The target was a tetratricopeptide repeat-containing protein from Verrucomicrobiota, with this sequence: MTPDPAAVELFEDATGDIALGDLDAAIEKYRNCVEMDATYFDAWHALGMALMKSGRYPEAIEAGLKAVDLNPNDQLAWSSLSLFYVRNHQIKEAESAGVKARILSWGGKIRKDDVPLPQQQQQEQ

The site lay across several of its helices, and the starting design was a two-helix, 64-residue minibinder: SVIKILFNYQYNLIVPVGIRQLRKAIDEAAKKGGSKPVLSDKEVEKLEKLIEKRTKKVLEDWFD

Computed backbone of the complex, before any changes:
């Protein structure tokens, strides 16, 4: 699927802010990208990375969960989610995401049943 | 390693965006000044290399 062109332009603008070290501006713009197009995988992933750098780990995990939900066979998405969990001291979740990234590195596939639900649904427990 | 994979992804995402933004700014300035280039090819190359170096420095700080 092709993201909304306006969201793509904003995504590039946000990525330029990262290069300039303006992390807060980049986060705001990446959030607007996913508000414009909730299926924009690259924007969810980039948002998660920026949130992780900002030390906002629970928010980074939420974005990473959206990214793996959208593209469960992307090794990069599982790798970043694993890192977010490590930074938030959630080692069991980090190990589970890391296993999925390793399966993909070997050419395997991730079944939809093995993809974690978005964070707000996980909180029903 | 996970960190190396993520570093390379971020680097290869950010650098082309920075270069496109630089080229766009140069083109806009040239429109204002007519058809003559605002910067020489060597000056543009120096700015592109600066973007690469600064991006690497920024990302090194991300992944300590």
């Amino acid at each position: 699927m092709t993201p909304d062109p306006a969201a793509v332009e904003l995504f590039e603008d946000a990525t330029g802010d990262i290069a300039l070290g303006d992390l807060d501006a980049a986060i705001e713009k990446y959030r607007n990208c996913v508000e414009m197009d909730a299926t924009y995988f690259d924007a969810w992933h980039a948002l998660g990375m920026a949130l992780m750098k900002s030390g906002r780990y629970p928010e980074a995990i939420e974005a990473g969960l959206k990214a793996v939900d959208l593209n469960p066979n992307d090794q990069l998405a599982w790798s970043s989610l694993s890192l977010f969990y490590v930074r938030n001291h959630q080692i069991k979740e980090a190990e589970s995401a890391g296993v999925k990234a390793r399966i993909l590195s070997w050419g395997g596939k991730i079944r939809k049943d093995d993809v974690p639900l978005p964070q707000q649904q996980q909180q029903e427990q | 390693s996970v960190i190396k994979i993520l570093f390379n992804y971020q680097y290869n995402l950010i650098v082309p965006v920075g270069i496109r933004q630089l080229r766009k700014a140069i083109d806009e300035a040239a429109k204002k000044g007519g058809s003559k280039p605002v910067l020489s090819d060597k000056e543009v190359e120096k700015l592109e290399k600066l973007i690469e170096k600064r991006t690497k420095k920024v990302l090194e700080d991300w992944f300590d």

The site mixed nonpolar side chains, including target Phe11, Ile18, Leu20, Met49, Leu76 and Leu83, with charged ones such as target Glu12 and Lys53. All structures and binding outcomes here were computed, and none was measured. Below, residues belong to the binder unless assigned to the target.

Of the starting design and a variant with Tyr9Trp and Gln21Phe, both in helix 1, the better predicted binder was the starting design, by far. Tyr9 had rested against target His45 and Leu76, while Gln21 grazed target Glu12, Asp13 and Gly16. The variant could not be placed reliably, so crowding by the larger rings was only a possibility.

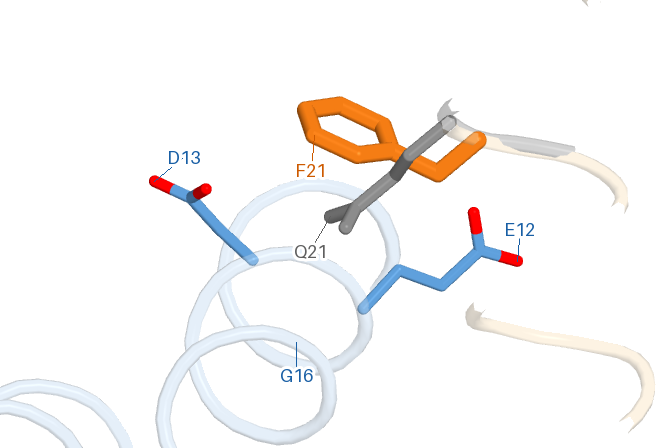
Gln21Phe is overlaid on the earlier pose, with the old side chain gray, the new one orange and target Glu12, Asp13 and Gly16 blue. Only one of the repeated predictions is pictured each time, with dashes for its possible hydrogen bonds; only those that persist from model to model count as bonds in the text.

Modelled binding after Leu6Phe and Leu13Thr moved sharply downward. On helix 1, Leu6 had nestled among target Met49, Leu76, Ser80 and Leu83, and Leu13 against target Phe11 and Thr15. No dependable pose emerged, but either a bulky ring or a small polar group could have spoiled this largely nonpolar packing.

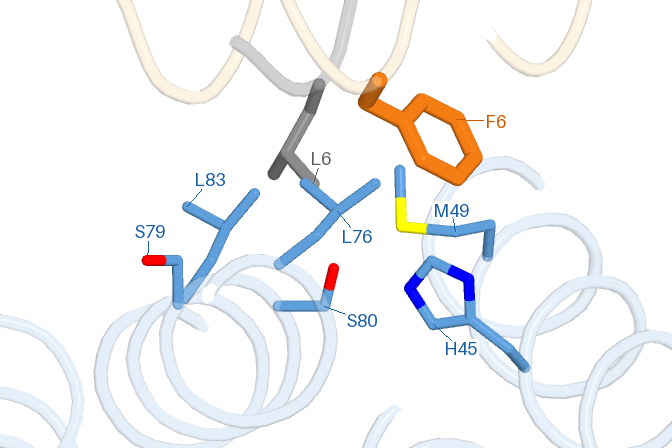
Leu6Phe is shown with target Met49, Leu76, Ser80 and Leu83.

With Leu6Val and Arg20Glu, predicted affinity worsened, and the binder's placement became uncertain. Valine may have been too short to fill the leucine's space. Further along helix 1, Arg20 had formed a salt bridge with target Glu12, which a glutamate would tend to repel.

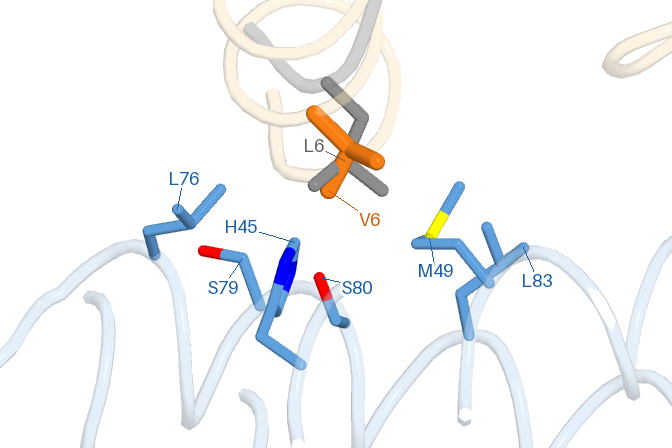
Leu6Val appears among target Met49, Leu76, Ser80 and Leu83.

The computed interaction suffered greatly under Val2Arg and Trp62Glu. Val2 had touched target Ser79, and Trp62, on helix 2, had covered target Ile18, Met49 and Lys53. The new contacts were unresolved, though trading a broad aromatic surface for a charge was a plausible cost.

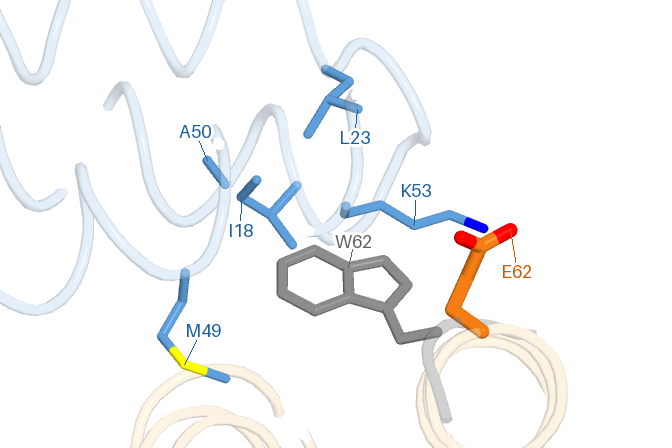
Trp62Glu is overlaid on the earlier pose beside target Ile18, Met49 and Lys53.

The variant with Ile5Phe and Tyr9Arg was a weaker predicted hit than the running best. Ile5 had only brushed target Gln75 and Leu76, a helical turn from where Tyr9 met target His45 and Leu76. Flexible, charged arginine may have replaced that ring poorly, but there was no trustworthy pose to check.

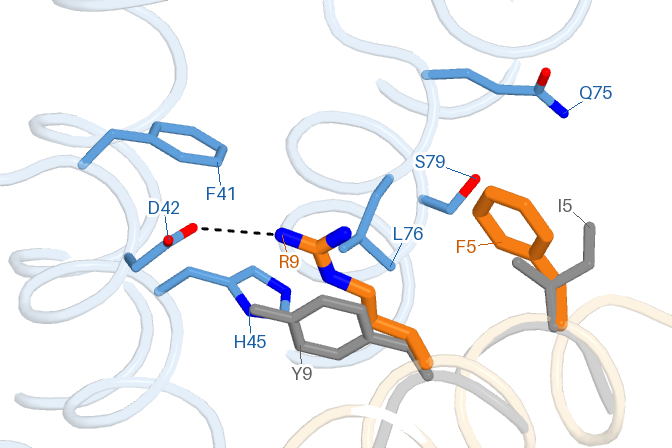
Ile5Phe and Tyr9Arg are shown with target His45, Gln75 and Leu76.

Between the running best and the variant with Leu6Phe and Phe63Gln, prediction strongly favored the running best. Leu6 and Phe63 had converged from separate helices on target Met49 and Leu83. Reshaping one and making the other polar may have disrupted this shared patch, although no clear binding mode was found.

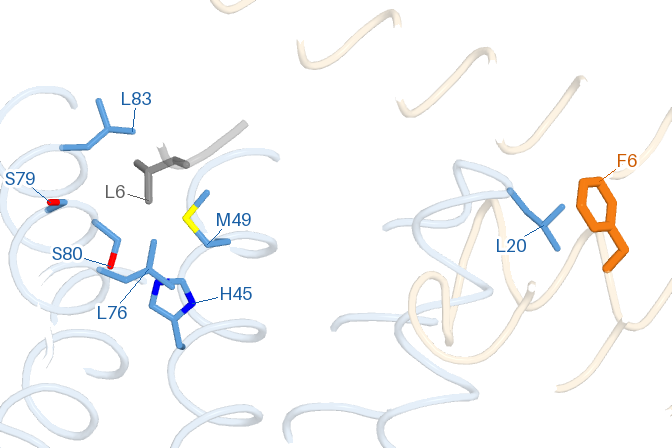
Leu6Phe is superimposed on the earlier pose near target Met49, Leu76 and Leu83.

Modelled binding after Gln21Leu and Pro37Leu moved upward, making this variant the running best. Where glutamine had skimmed the surface, Leu21 settled against target Gly16 and Leu20. Ile3 also gained target Leu83, while Ile14 lost target Thr15. Loop position 37 made no lasting contact before or after, so the nonpolar packing of Leu21 was the likelier cause, though it was never tested alone.

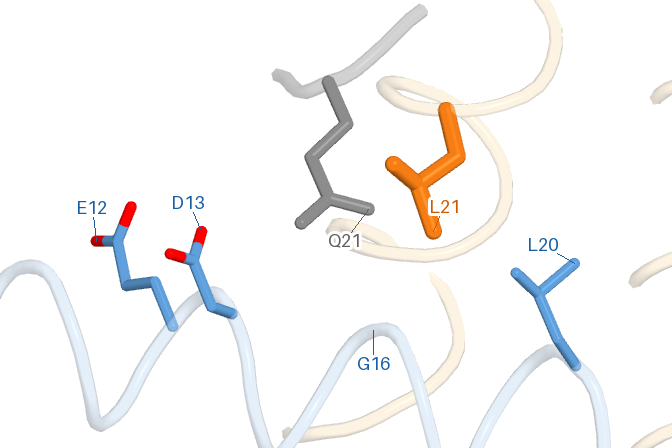
Gln21Leu is shown with target Glu12, Asp13, Gly16 and Leu20.

With Gln10Tyr and Arg20Ser, predicted affinity worsened greatly. Gln10, in helix 1, had lain against target Met49, where tyrosine may have been awkward to fit, and serine could not replace the salt bridge to target Glu12. The pose was too uncertain to distinguish these explanations.

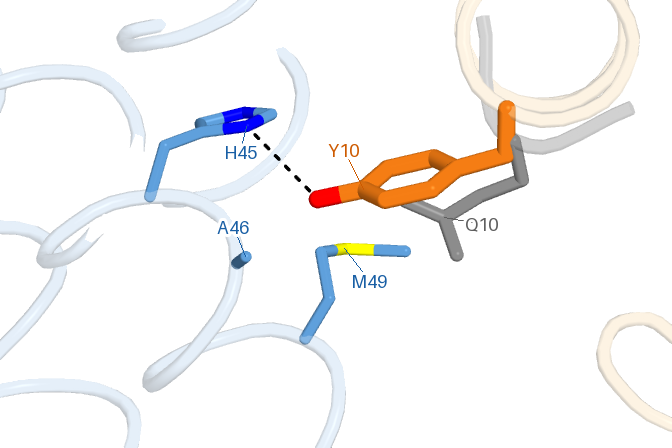
Gln10Tyr appears beside target His45, Ala46 and Met49.

The computed interaction suffered under Arg20Lys and Thr55Val. Lysine kept the bridge to target Glu12, and Val55, on helix 2, newly reached target Ala19. However, Arg54 lost its hydrogen bond to that alanine's backbone, Ile3 lost target Leu83, and Leu13 lost target Thr15 as Ile14 regained it. These indirect losses may have outweighed the gains.

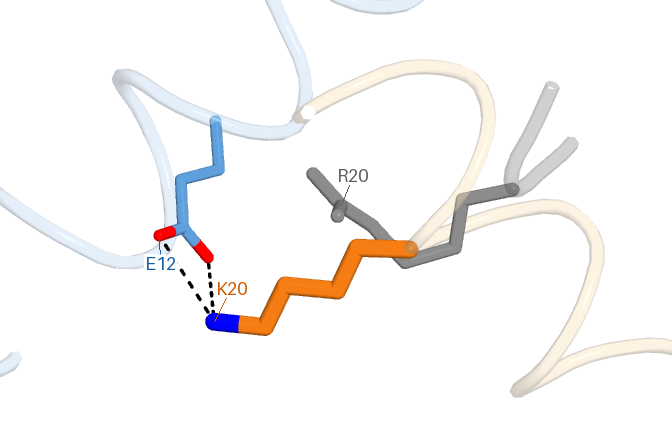
Arg20Lys is shown with target Glu12.

The variant with Leu6Ile and Val17Phe was a far weaker predicted hit. Leu6 had fitted among target Leu76, Ser79, Ser80 and Leu83, and Val17, also in helix 1, against target Thr15. Isoleucine's different branching or phenylalanine's bulk might have interfered, but the complex could not be modelled with confidence.

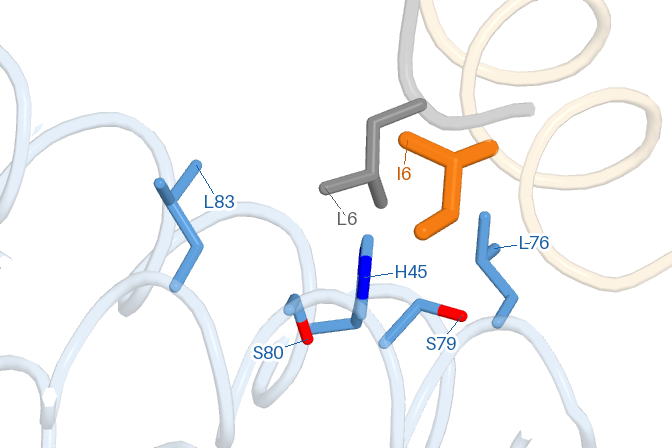
Leu6Ile is overlaid on the earlier pose with target Leu76, Ser79, Ser80 and Leu83.

Of the running best and the variant with Val2Pro and Tyr9His, the better predicted binder was the variant, and both mutations were kept. Pro2 only grazed target Ser79, and His9 retained target Leu76 but lost target His45. Proline is often tolerated at the start of a helix, and histidine preserved a compact ring, but the reduced contacts did not explain the gain.

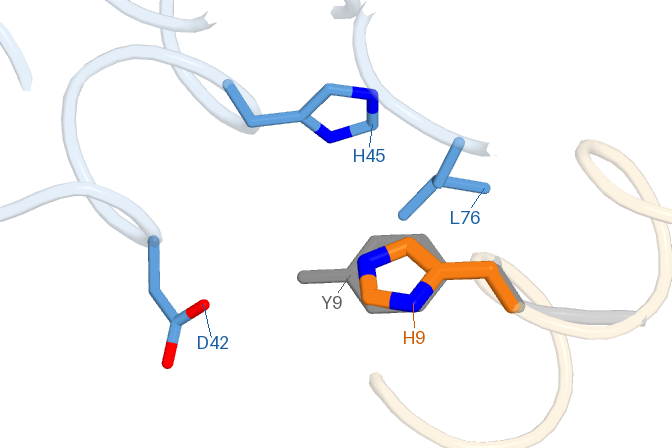
Tyr9His appears with target Asp42, His45 and Leu76.

Modelled binding after Leu13Thr and Asp64Tyr moved steeply downward. Thr13 scarcely reached target Phe11 and Thr15, and the terminal residue lost its faint contact with target Arg87. Elsewhere, despite some gains, Leu21 left target Leu20 and Trp62 lost a backbone hydrogen bond to target Arg87. Both variants containing Leu13Thr fared badly, suggesting a need for leucine's larger nonpolar surface.

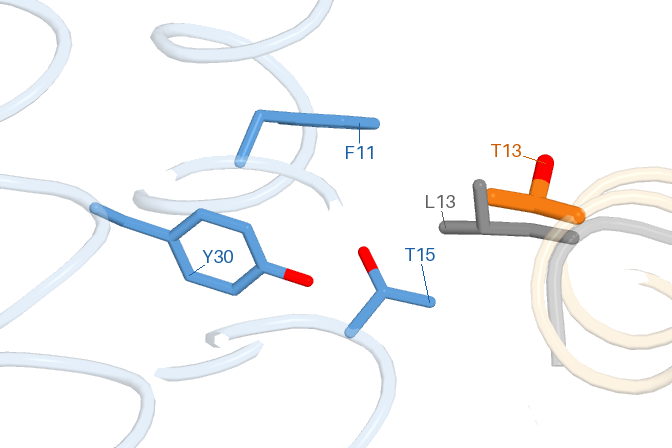
Leu13Thr is shown with target Phe11, Thr15 and Tyr30.

With Gly18Ala and Arg20Lys, predicted affinity improved, giving a new running best. Arg20 had by then lost steady contact, and Lys20 restored the salt bridge to target Glu12. Ala18, like glycine, only brushed target Ala19, but may have stiffened helix 1. Since Arg20Lys had also appeared in a losing variant, any benefit from lysine seemed to depend on context.

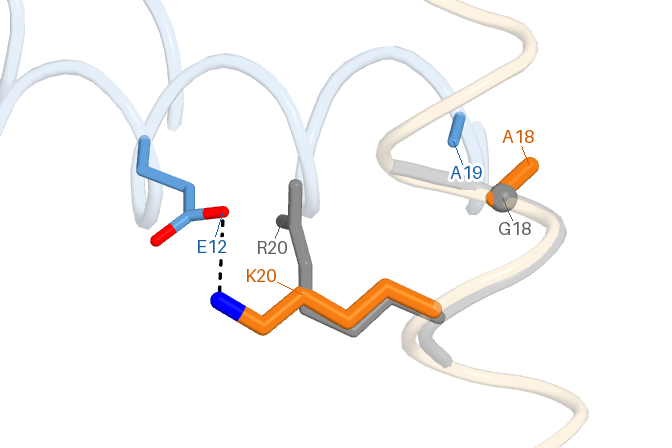
Gly18Ala and Arg20Lys appear with target Glu12 and Ala19.

The computed interaction suffered under Asp41Glu and Leu47Lys. Neither helix 2 position engaged the target before or after, yet Leu6 lost target Leu83 and Leu21 lost target Gly16 and Leu20, while Val17 gained target Glu12. The effect was presumably indirect, perhaps through altered packing between the binder's helices.

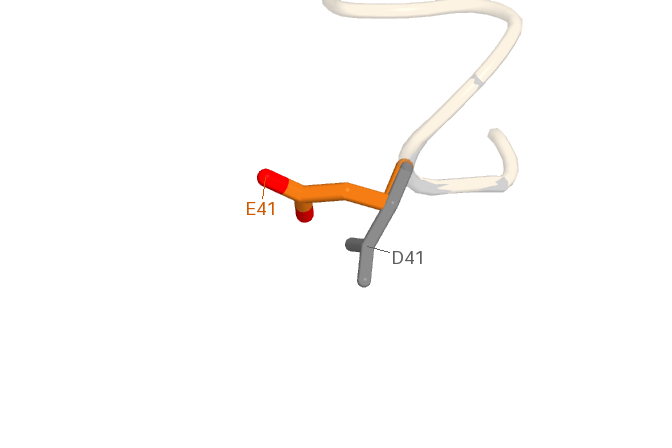
Asp41Glu is shown with the earlier binder laid onto the new pose and no target residue close enough to draw.

The variant with Val17Ile and Val58Ile was a comparable predicted hit to the running best and was not kept. Ile17 added target Glu12 to its contact with target Thr15, and Ile58, on helix 2, reached target Ala19. Leu6 again lost target Leu83, and Leu21 lost target Gly16 and Leu20, so gains and losses may have cancelled.

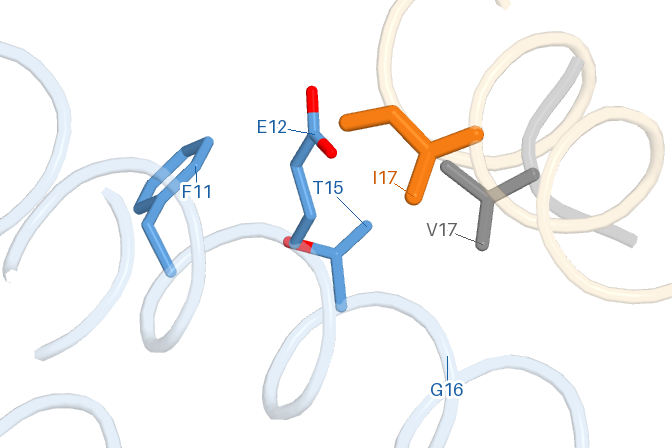
Val17Ile appears with target Phe11, Glu12, Thr15 and Gly16.

Between the running best and the variant with Asn8Asp and Asp64Ala, prediction favored neither, so the running best stayed. Position 8, in helix 1, remained out of steady contact, and Ala64 grazed target Arg87 just as aspartate had. Both apparently lay too far toward the margins for these charge changes to matter much.

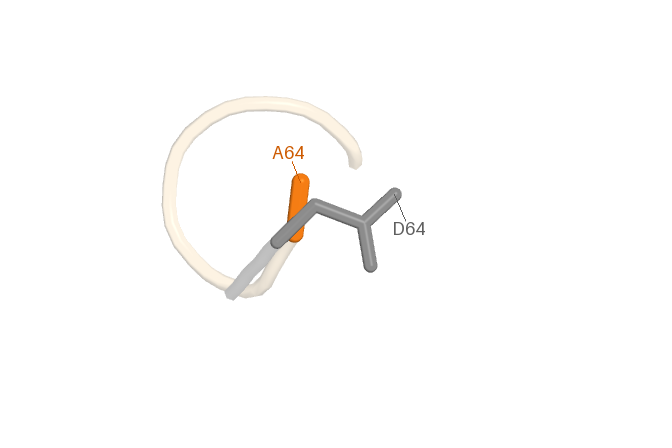
Asp64Ala is shown with no target residue close enough to draw.

Modelled binding after Gln10Phe and Asp61Asn moved downward. Phe10 reached target His45 and Ala46 as well as target Met49, but on helix 2, neutral Asn61 made a backbone hydrogen bond to target Lys53 in place of a salt bridge. Ile3 and Leu6 also lost target Leu83. Extra packing here and elsewhere on helix 1 apparently did not compensate.

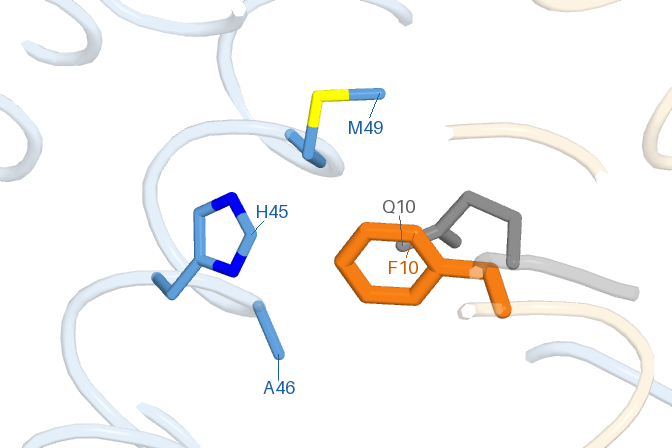
Gln10Phe appears beside target His45, Ala46 and Met49.

The overall best design carried Val2Pro, Tyr9His, Gly18Ala, Arg20Lys, Gln21Leu and Pro37Leu, and was predicted to bind far better than the start. Its sequence was: SPIKILFNHQYNLIVPVAIKLLRKAIDEAAKKGGSKLVLSDKEVEKLEKLIEKRTKKVLEDWFD

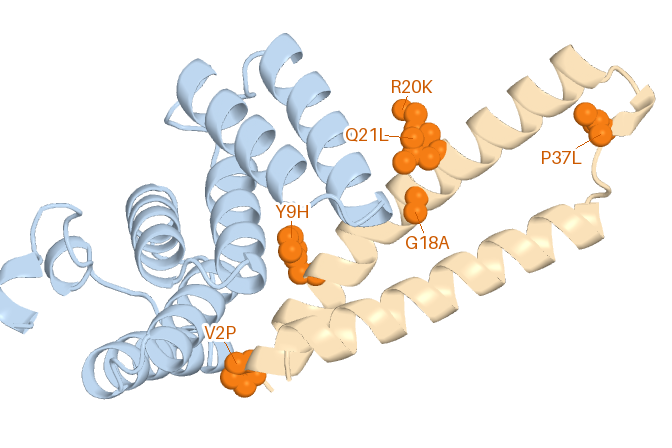
The final complex is shown with the target pale blue, the binder pale orange and the mutated side chains as orange spheres.

The predictions favored a largely nonpolar stripe along helix 1: Leu6 against target Leu76 and Leu83, Leu13 against target Phe11, Ile14 against target Ile18 and Ala19, a modest aliphatic residue at 17 over target Thr15, and Leu21 against target Gly16 and Leu20. They also favored histidine at 9, glutamine at 10, and aromatic Trp62 and Phe63 around target Met49. Complementary charges completed the interface, with Lys20 facing target Glu12 and Asp61 facing target Lys53.

Because mutations came in pairs, each positional preference remained an inference. With that caution, the predictions argued against reshaping Leu6, putting tryptophan or arginine at 9, adding aromatic bulk at 10, 17 or 21, making 13, 62 or 63 polar, and removing the charges at 20 and 61.